Substitutions in an antibody Fv against a Streptomyces CopY family transcriptional regulator

The target was a CopY family transcriptional regulator from an unclassified Streptomyces: MADRTTGGAGHSRRRGRGALEAEMLGALRQASTPATVGWVQERLGGDLAYTTVMTILTRLHAKGAVVRERVGQSFQWTLISRGAP

The starting Fv, with each chain numbered sequentially, was: VH: EVQLQESGPSLVKPSQTLSLTCSVTGDSITNNFWSWIRKFPGNKLEYMGYITYDGYTVYHPSLKSRISITRDTSKNQHYLQLSSVTTEDTATYYCANFIGEYWGEGTLVTVSA VL: DIVLTQSPATLSVTPGDSVSLSCRASQSDDIDIHWYQQKSHESPRLLIKYDDQLASGIPSRFSGSGSGTDFTLSINSVETEDFGMYFCQQDYYDIFTFGGGTKLEIK

Structure prediction before any mutation:
Amino acid sequence: MADRTTGGAGHSRRRGRGALEAEMLGALRQASTPATVGWVQERLGGDLAYTTVMTILTRLHAKGAVVRERVGQSFQWTLISRGAP
Amino acid sequence: EVQLQESGPSLVKPSQTLSLTCSVTGDSITNNFWSWIRKFPGNKLEYMGYITYDGYTVYHPSLKSRISITRDTSKNQHYLQLSSVTTEDTATYYCANFIGEYWGEGTLVTVSA
Amino acid sequence: DIVLTQSPATLSVTPGDSVSLSCRASQSDDIDIHWYQQKSHESPRLLIKYDDQLASGIPSRFSGSGSGTDFTLSINSVETEDFGMYFCQQDYYDIFTFGGGTKLEIK
């Protein structure tokens, strides 16, 4: 639950939940390798539960915005660079 | 083709623990999230919670003190336990995947003395 | 804590009519709405995912639309097999709730 954390200069819009998806996509854009759920969680400030981050990444995957790759017992995540669903 | 089937007792006494099994065929439970949903008399649905592809759980806040969802990856099954049941827990219980693409047939559980 | 309000509670129609079922969310912005059909003695069936995407195997007479707080399921030319319950479900973070349902019944 991080729908109101930023009061940074110039960022007055709180889009509620969609801002979080955008932050995750932005974080993944900056990742040099496929990202773990834990990496994304820390990138967003660590306030979100691990399962919340995983669930949102899974929703983004279902929407076609990210891909996932099994590594051991979990997944790592990357953006779909094409941008098309 | 992914298929889900609920199993467990159809009658549970008040104060006991309701225990149900969802058996999944056609895919590994480690590839998806798996949910429990119930339908009350009067056609009201409640999303009870889910278990992630690596075994973490998320529960509806109203049930958090009484609900447990677990799994056994070797049997490709996940389980619902709901403790301290009352007659208000009488419902048809379904297992499904995360966004409801696949549903079990449902199992009616009646809570009665 | 999003509440979904479906209206009408019951909609009586003749086969061949076109209908719209409403789902209104108590909060806006970035929720996804999924729509399910449940006929008597059957499990729910996914019709529409993510507001407007037709689920696999669902006839094109079903469509979804809407944004913000107001979402609609449309059925163009209702067929006899379409009678039953319709539920919307919101997908927000890891919180999922159902609307109260609309019963579509024969007039």

All structures and binding effects were model predictions, and experiments might show otherwise.

1. The first design changed D to E at light position 91, where the aspartate had lain against target R59 and formed a salt bridge with it. The predicted verdict on binding was no change, and the starting Fv remained the current lead. The glutamate kept both interactions, which suggested that either length of acid could reach this arginine.

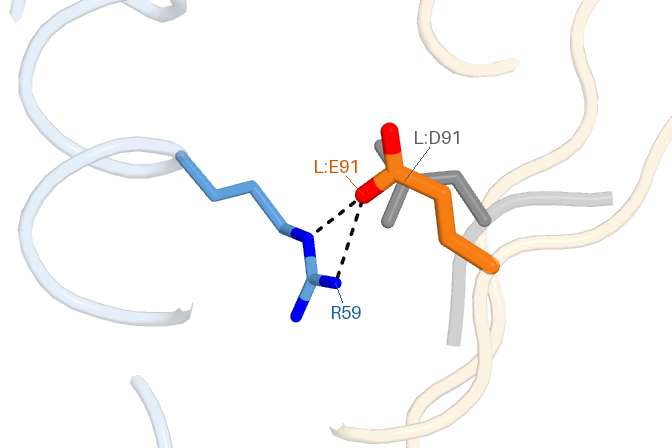
D to E at light position 91 beside target R59, with the old side chain in gray, the new one in orange and target residues in blue. These views use one predicted model apiece and draw its polar contacts as dashes; a bond that most other predictions lack is treated as absent in the text.

2. Y to P at heavy position 50 replaced a CDR-H2 tyrosine that had hydrogen bonded to target T55. The substitution left the Fv a much weaker predicted binder and was discarded. Proline made no lasting contact with the target, and light D94 also stopped resting against target T55. The missing hydrogen bond probably contributed, and proline may also have strained the local backbone.

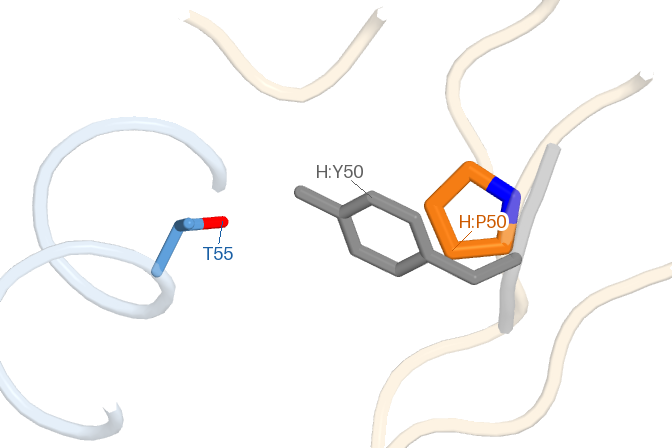
Y to P at heavy position 50, shown with target T55.

3. This design combined Y to L at heavy position 50 with Y to I at light position 50. The heavy tyrosine had bonded to target T55, and the light one had covered target A62 and K63. The pair was computed to be unfavorable for binding and was not kept. Heavy L50 had no stable partner, light I50 reached only target K63, and the salt bridge from light D32 to that lysine disappeared. The shorter aliphatic side chains seemed to lack the reach of tyrosine, although the cost could not be divided between them.

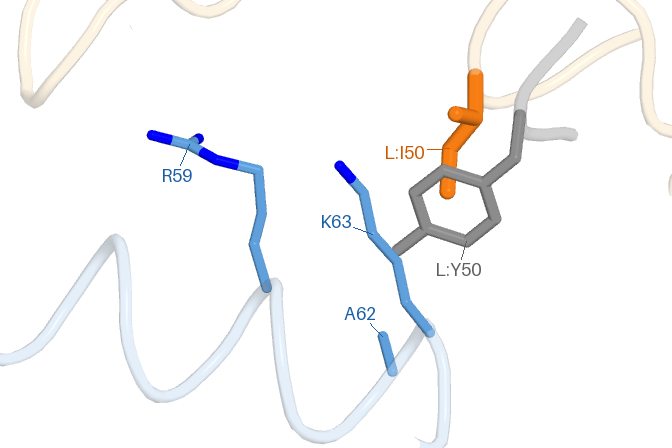
Y to I at light position 50, shown with target R59, A62 and K63.

4. F to W at heavy position 33 was paired with T to F at heavy position 52. The phenylalanine had sat on the target helix at M54, T55 and T58, and the threonine had also touched target M54. When these substitutions were introduced, the modelled complex was far weaker, and the current lead stood. The Fv could not be placed reliably on the target. Two larger side chains may have crowded the same patch of helix, but there were no dependable contacts to confirm this.

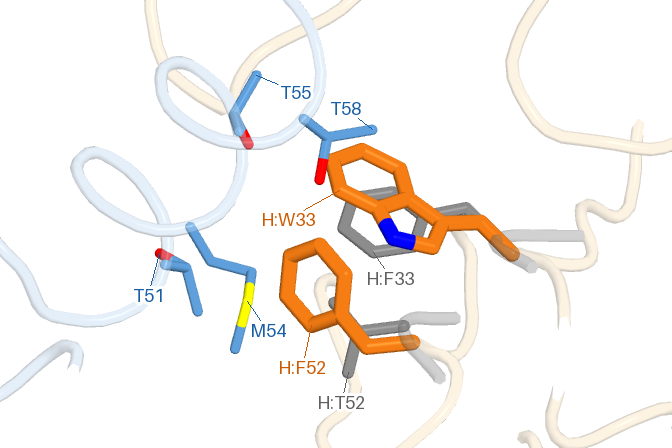
F to W at heavy position 33 and T to F at heavy position 52, shown with target T51, M54, T55 and T58.

5. F to S at heavy position 98 came with Y to N at light position 93. Heavy F98 had contacted target T55 and T58, while light Y93 had lain among target R17, L20, T52 and I56. With both in place, the target was predicted to be engaged less well than by the current lead, so neither was retained. The serine made no persistent contact, and the asparagine touched only target T52. Loss of buried aromatic surface at one or both sites was the likely cause.

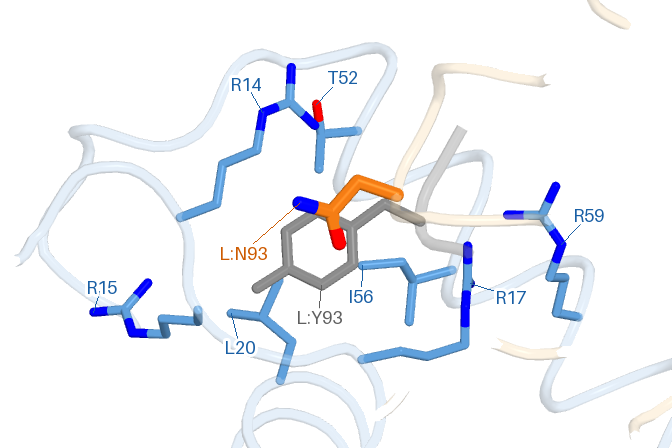
Y to N at light position 93, with nearby target residues including R17, L20, T52 and I56.

6. T to M at heavy position 52 altered only the threonine that had rested against target M54. Compared with the current lead, this design was predicted to bind worse, and it was dropped. The methionine reached target T51 as well as M54, while neighbouring heavy D54 left target M54 and hydrogen bonded to target Y50. Together with the earlier phenylalanine design, this suggested that the site suited a small residue, even when a larger one touched more of the target.

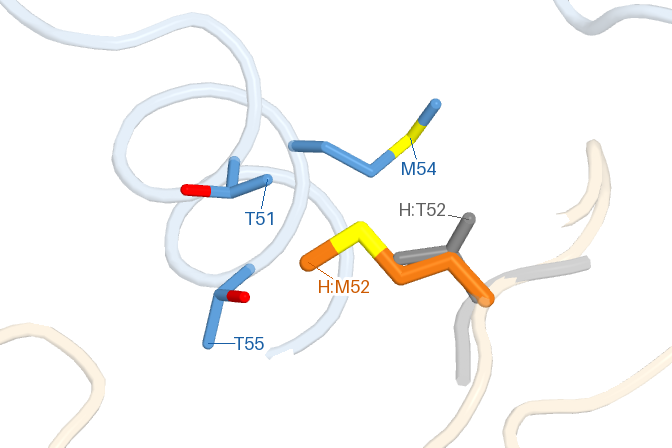
T to M at heavy position 52, shown with target T51, M54 and T55.

7. Y to D at heavy position 53 was combined with D to G at light position 30. The tyrosine had nestled against target M54, F75 and W77, and the aspartate had touched target R17 and G18, bonding to the backbone of the latter. The computed verdict was greatly worsened binding, and both were discarded. No reliable arrangement of the complex emerged. A carboxylate would be a poor match for that hydrophobic patch, and glycine might have loosened CDR-L1, but neither effect was isolated.

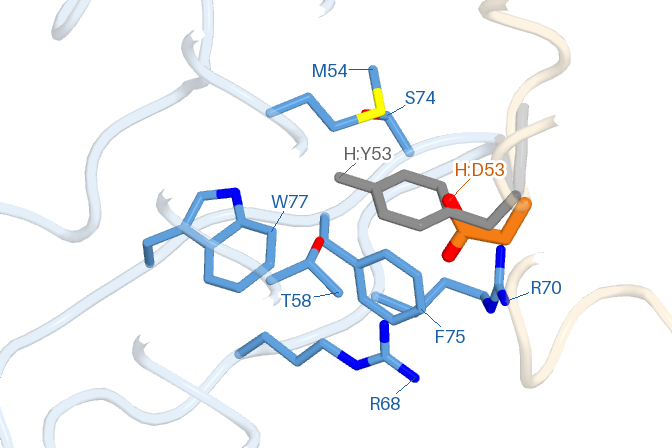
Y to D at heavy position 53, laid onto the earlier design's pose, with target residues including M54, F75 and W77.

8. This design carried T to N at heavy position 30 and Y to F at light position 93. The backbone of heavy T30 had bonded to target R70, and light Y93 had contacted target R17, L20, T52 and I56. The pair made the Fv a weaker binder in the prediction and was set aside. Heavy N30 preserved the backbone bond. Light F93 gained a backbone hydrogen bond to target R59 but kept only L20 among its former target partners. Since both replacements of light Y93 had shed contacts, the complete tyrosine side chain may have mattered, though neither was tested alone.

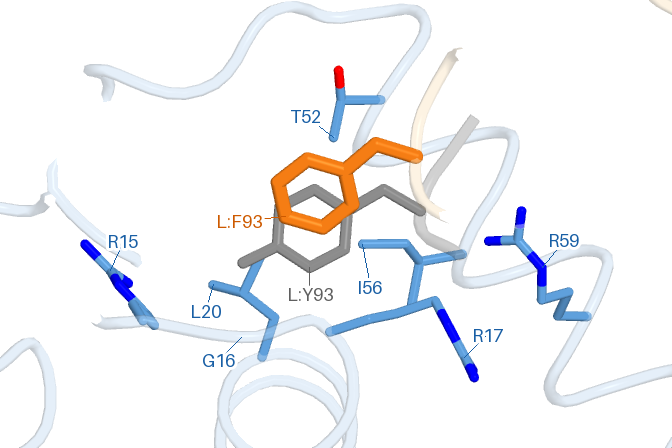
Y to F at light position 93, with target residues including R17, L20, T52, I56 and R59.

9. Q to R at light position 53 changed a CDR-L2 residue that had made no consistent contact with the target. Its predicted effect on binding was favorable, and this design became the current lead. The arginine lay along target K63 and hydrogen bonded to its backbone, although light Y93 lost contact with target I56. A longer hydrogen bond donor probably extended the interface to the end of the target helix, where backbone carbonyls are often available.

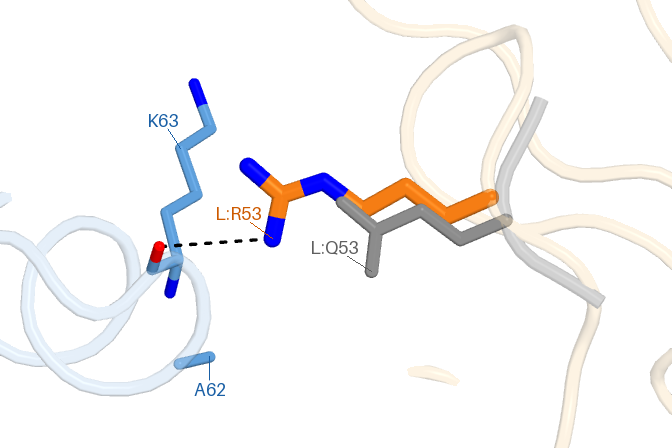
Q to R at light position 53, shown with target A62 and K63.

10. I to E at heavy position 99 was introduced with D to T at light position 94. The isoleucine had lacked a stable target partner, and the aspartate had hydrogen bonded to target T52. When both were added, the modelled complex was tighter, and the design became the current lead, with light R53 retained. Light T94 fitted against target T52 and T55, whereas heavy E99 only grazed target A62. A neutral threonine may have been easier to bury than aspartate, and the glutamate may have suited the basic surface nearby, but their contributions were not separated.

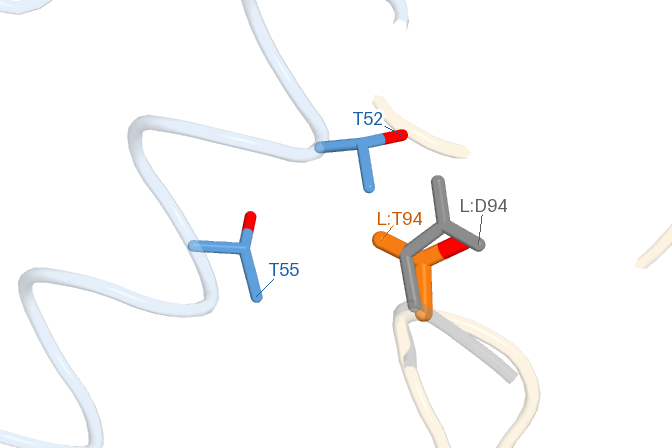
D to T at light position 94 beside target T52 and T55, with the old binder laid onto the new pose.

11. N to D at heavy position 32 accompanied Y to R at heavy position 56. The asparagine had made no lasting target contact, and the tyrosine had leaned on target Y50 and T51. With these in place, the target was predicted to be engaged better than by the current lead, and both were carried forward. Heavy R56 lay against target Y50, heavy V58 gained contact with target T51, and heavy D32 still had no steady partner. Arginine can pair favorably with an aromatic ring, and aspartate might have attracted the basic target from a distance, so either could have been responsible.

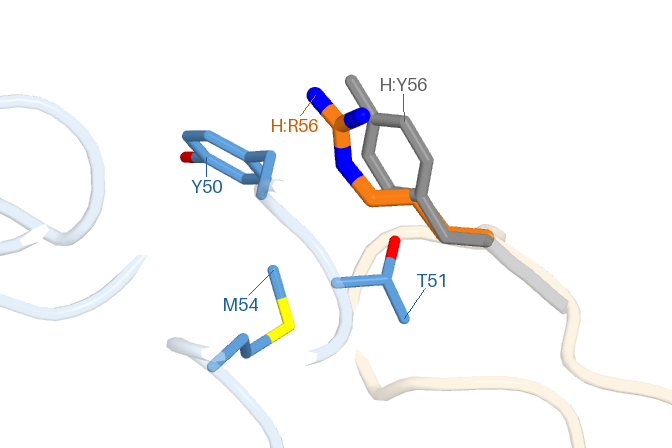
Y to R at heavy position 56, shown with target Y50, T51 and M54.

12. D to Y at heavy position 54 was joined by D to E at light position 91. Heavy D54 had touched target M54, while light D91 by now formed salt bridges with target R17 and R59 and a backbone hydrogen bond to the former. Against the current lead, the pair was computed to bind far worse and was rejected. The Fv shifted on the target. Heavy Y54 contacted target Y50, M54 and S74 and bonded to the backbone of target F75, while light E91 held only target R59. The new local contacts may have come at the expense of the overall fit. Light E91 had been neutral earlier, which cast suspicion on the tyrosine, but that was in a different background.

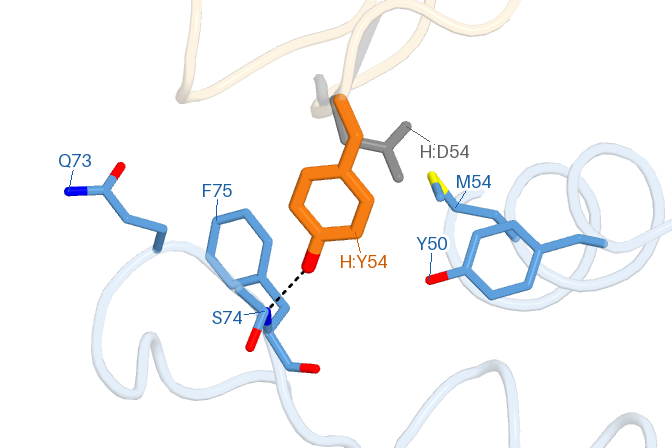
D to Y at heavy position 54 among target Y50, M54, Q73, S74 and F75, with the old binder laid onto the new pose.

13. F to Y at heavy position 33 was combined with Y to R at heavy position 53. Both original rings had touched target M54, the first also meeting target T55 and T58 and the second target F75 and W77. The predicted verdict was a large loss of binding, leaving the current lead unchanged. No trustworthy binding mode was obtained, so contacts could not explain the result. Added polarity or charge around target M54 was one plausible cause.

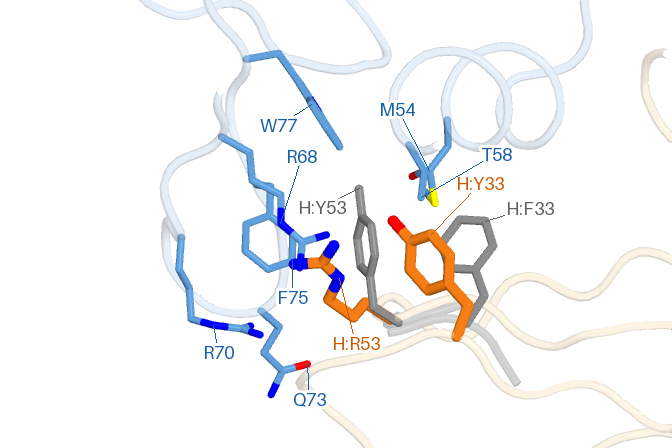
Y to R at heavy position 53 and F to Y at heavy position 33, laid onto the earlier design's pose, with target residues including M54, T58, F75 and W77.

14. R to V at heavy position 56 came with D to Q at light position 29. The arginine had lain against target Y50, and the aspartate had only brushed target R14 and G16. These substitutions left a weaker predicted binder and were not adopted. Heavy V56 touched target T51 instead of Y50, and light Q29 had no regular contact. The result fitted a useful pairing of arginine with the target ring, although removing an acid near target R14 might also have counted.

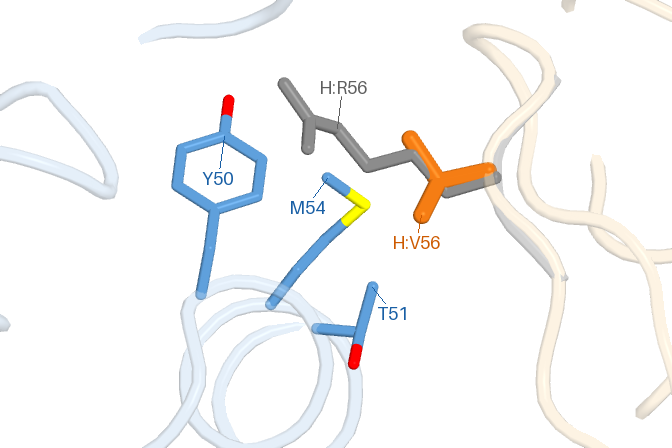
R to V at heavy position 56, shown with target Y50, T51 and M54.

15. I to V at light position 31 was paired with D to S at light position 91. The isoleucine had scarcely reached target R17, whereas the aspartate had formed salt bridges with target R17 and R59. The computed effect on binding was negligible, and the current lead was kept. Light V31 remained marginal, and light S91 still lay against target R59 without the salt bridges. Those charge pairs may have offered little net benefit once the cost of removing water from them was paid.

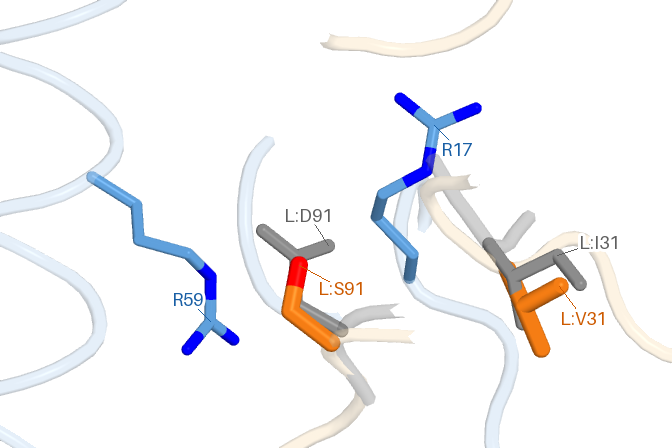
D to S at light position 91 and I to V at light position 31, shown with target R17 and R59.

16. Y to F at heavy position 53 was made alongside F to I at light position 96. The tyrosine had contacted target M54, F75 and W77, and the phenylalanine had skimmed target T55 and R59. When the two were introduced, the modelled complex was about as tight as before, so the current lead stayed. Heavy F53 kept the hydrophobic contacts and added target R68, while light I96 only grazed target R59. Given the earlier designs with aspartate and arginine at heavy position 53, the ring appeared to matter more than its hydroxyl.

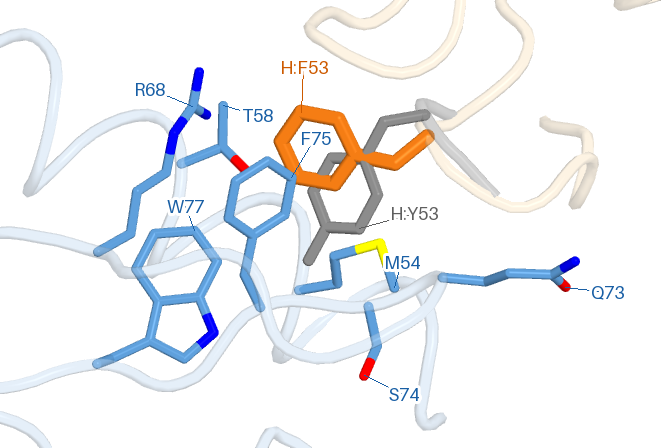
Y to F at heavy position 53, with target residues including M54, R68, F75 and W77.

17. I to Y at light position 31 replaced a residue in glancing contact with target R17. With tyrosine in place, the target was predicted to be engaged about as well as by the current lead, and the substitution was not taken forward. The ring likewise made only faint contact with target R17, suggesting that this position contributed little, whatever its size.

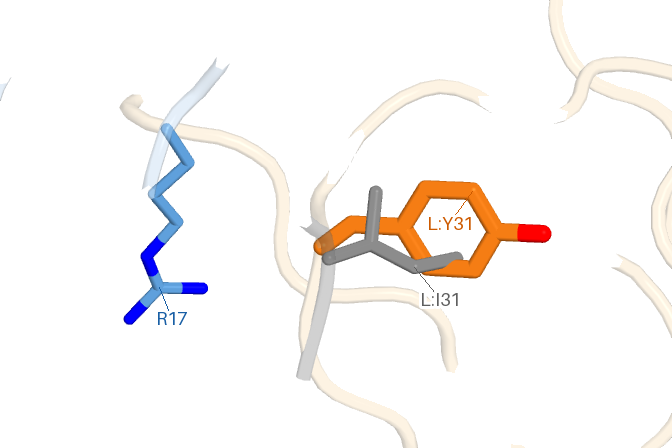
I to Y at light position 31, shown with target R17.

18. D to Y at light position 29 changed the aspartate that had lightly touched target R14 and G16. Relative to the current lead, the design was predicted to bind about equally well and did not replace it. The tyrosine merely brushed target G16. An acid therefore seemed dispensable here, which made the loss of heavy R56 the likelier explanation for design 14.

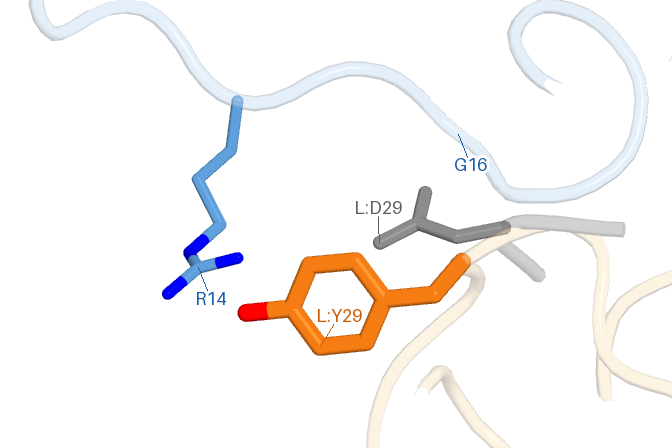
D to Y at light position 29, shown with target R14 and G16.

The best design overall was design 11: VH: EVQLQESGPSLVKPSQTLSLTCSVTGDSITNDFWSWIRKFPGNKLEYMGYITYDGRTVYHPSLKSRISITRDTSKNQHYLQLSSVTTEDTATYYCANFEGEYWGEGTLVTVSA VL: DIVLTQSPATLSVTPGDSVSLSCRASQSDDIDIHWYQQKSHESPRLLIKYDDRLASGIPSRFSGSGSGTDFTLSINSVETEDFGMYFCQQDYYTIFTFGGGTKLEIK

It carried heavy D32, R56 and E99 and light R53 and T94, and was predicted to bind far better than the starting Fv, with a confidently modelled interface. In this complex, heavy E99 formed a salt bridge with target R59 and rested against target A62.

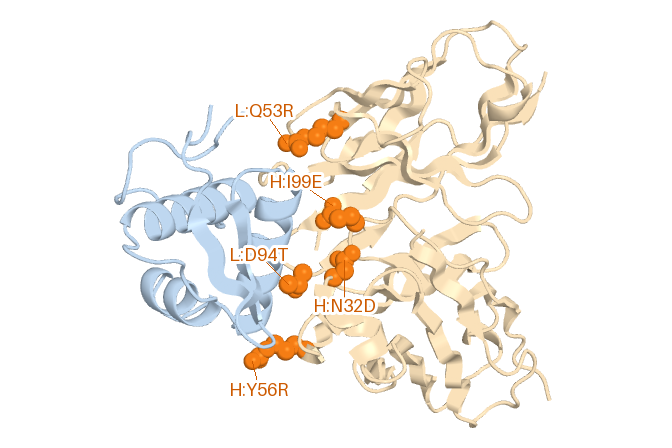
The whole final complex, with the target in pale blue, the binder in pale orange and side chains that differ from the start as orange spheres.

The predictions favored aromatic cover over the target helix from M54 to K63, supplied by heavy F33, Y50 and F98 and light Y50, with heavy Y50 also hydrogen bonding to target T55. They favored tyrosine or phenylalanine at heavy position 53 against target M54, F75 and W77, a small residue at heavy position 52, and tyrosine at light position 93 near target L20. Arginine at light position 53, reaching the backbone of target K63, was the only gain isolated by a single substitution. Arginine at heavy position 56, threonine at light position 94 and acids at heavy positions 32 and 99 were supported only as members of pairs. Light positions 29, 31, 91 and 96 each accepted some change without predicted benefit. The predictions disfavored proline at heavy position 50 and designs that added bulk at heavy positions 33, 52 or 54, put a charge at heavy position 53, or exchanged the central aromatic rings for smaller side chains.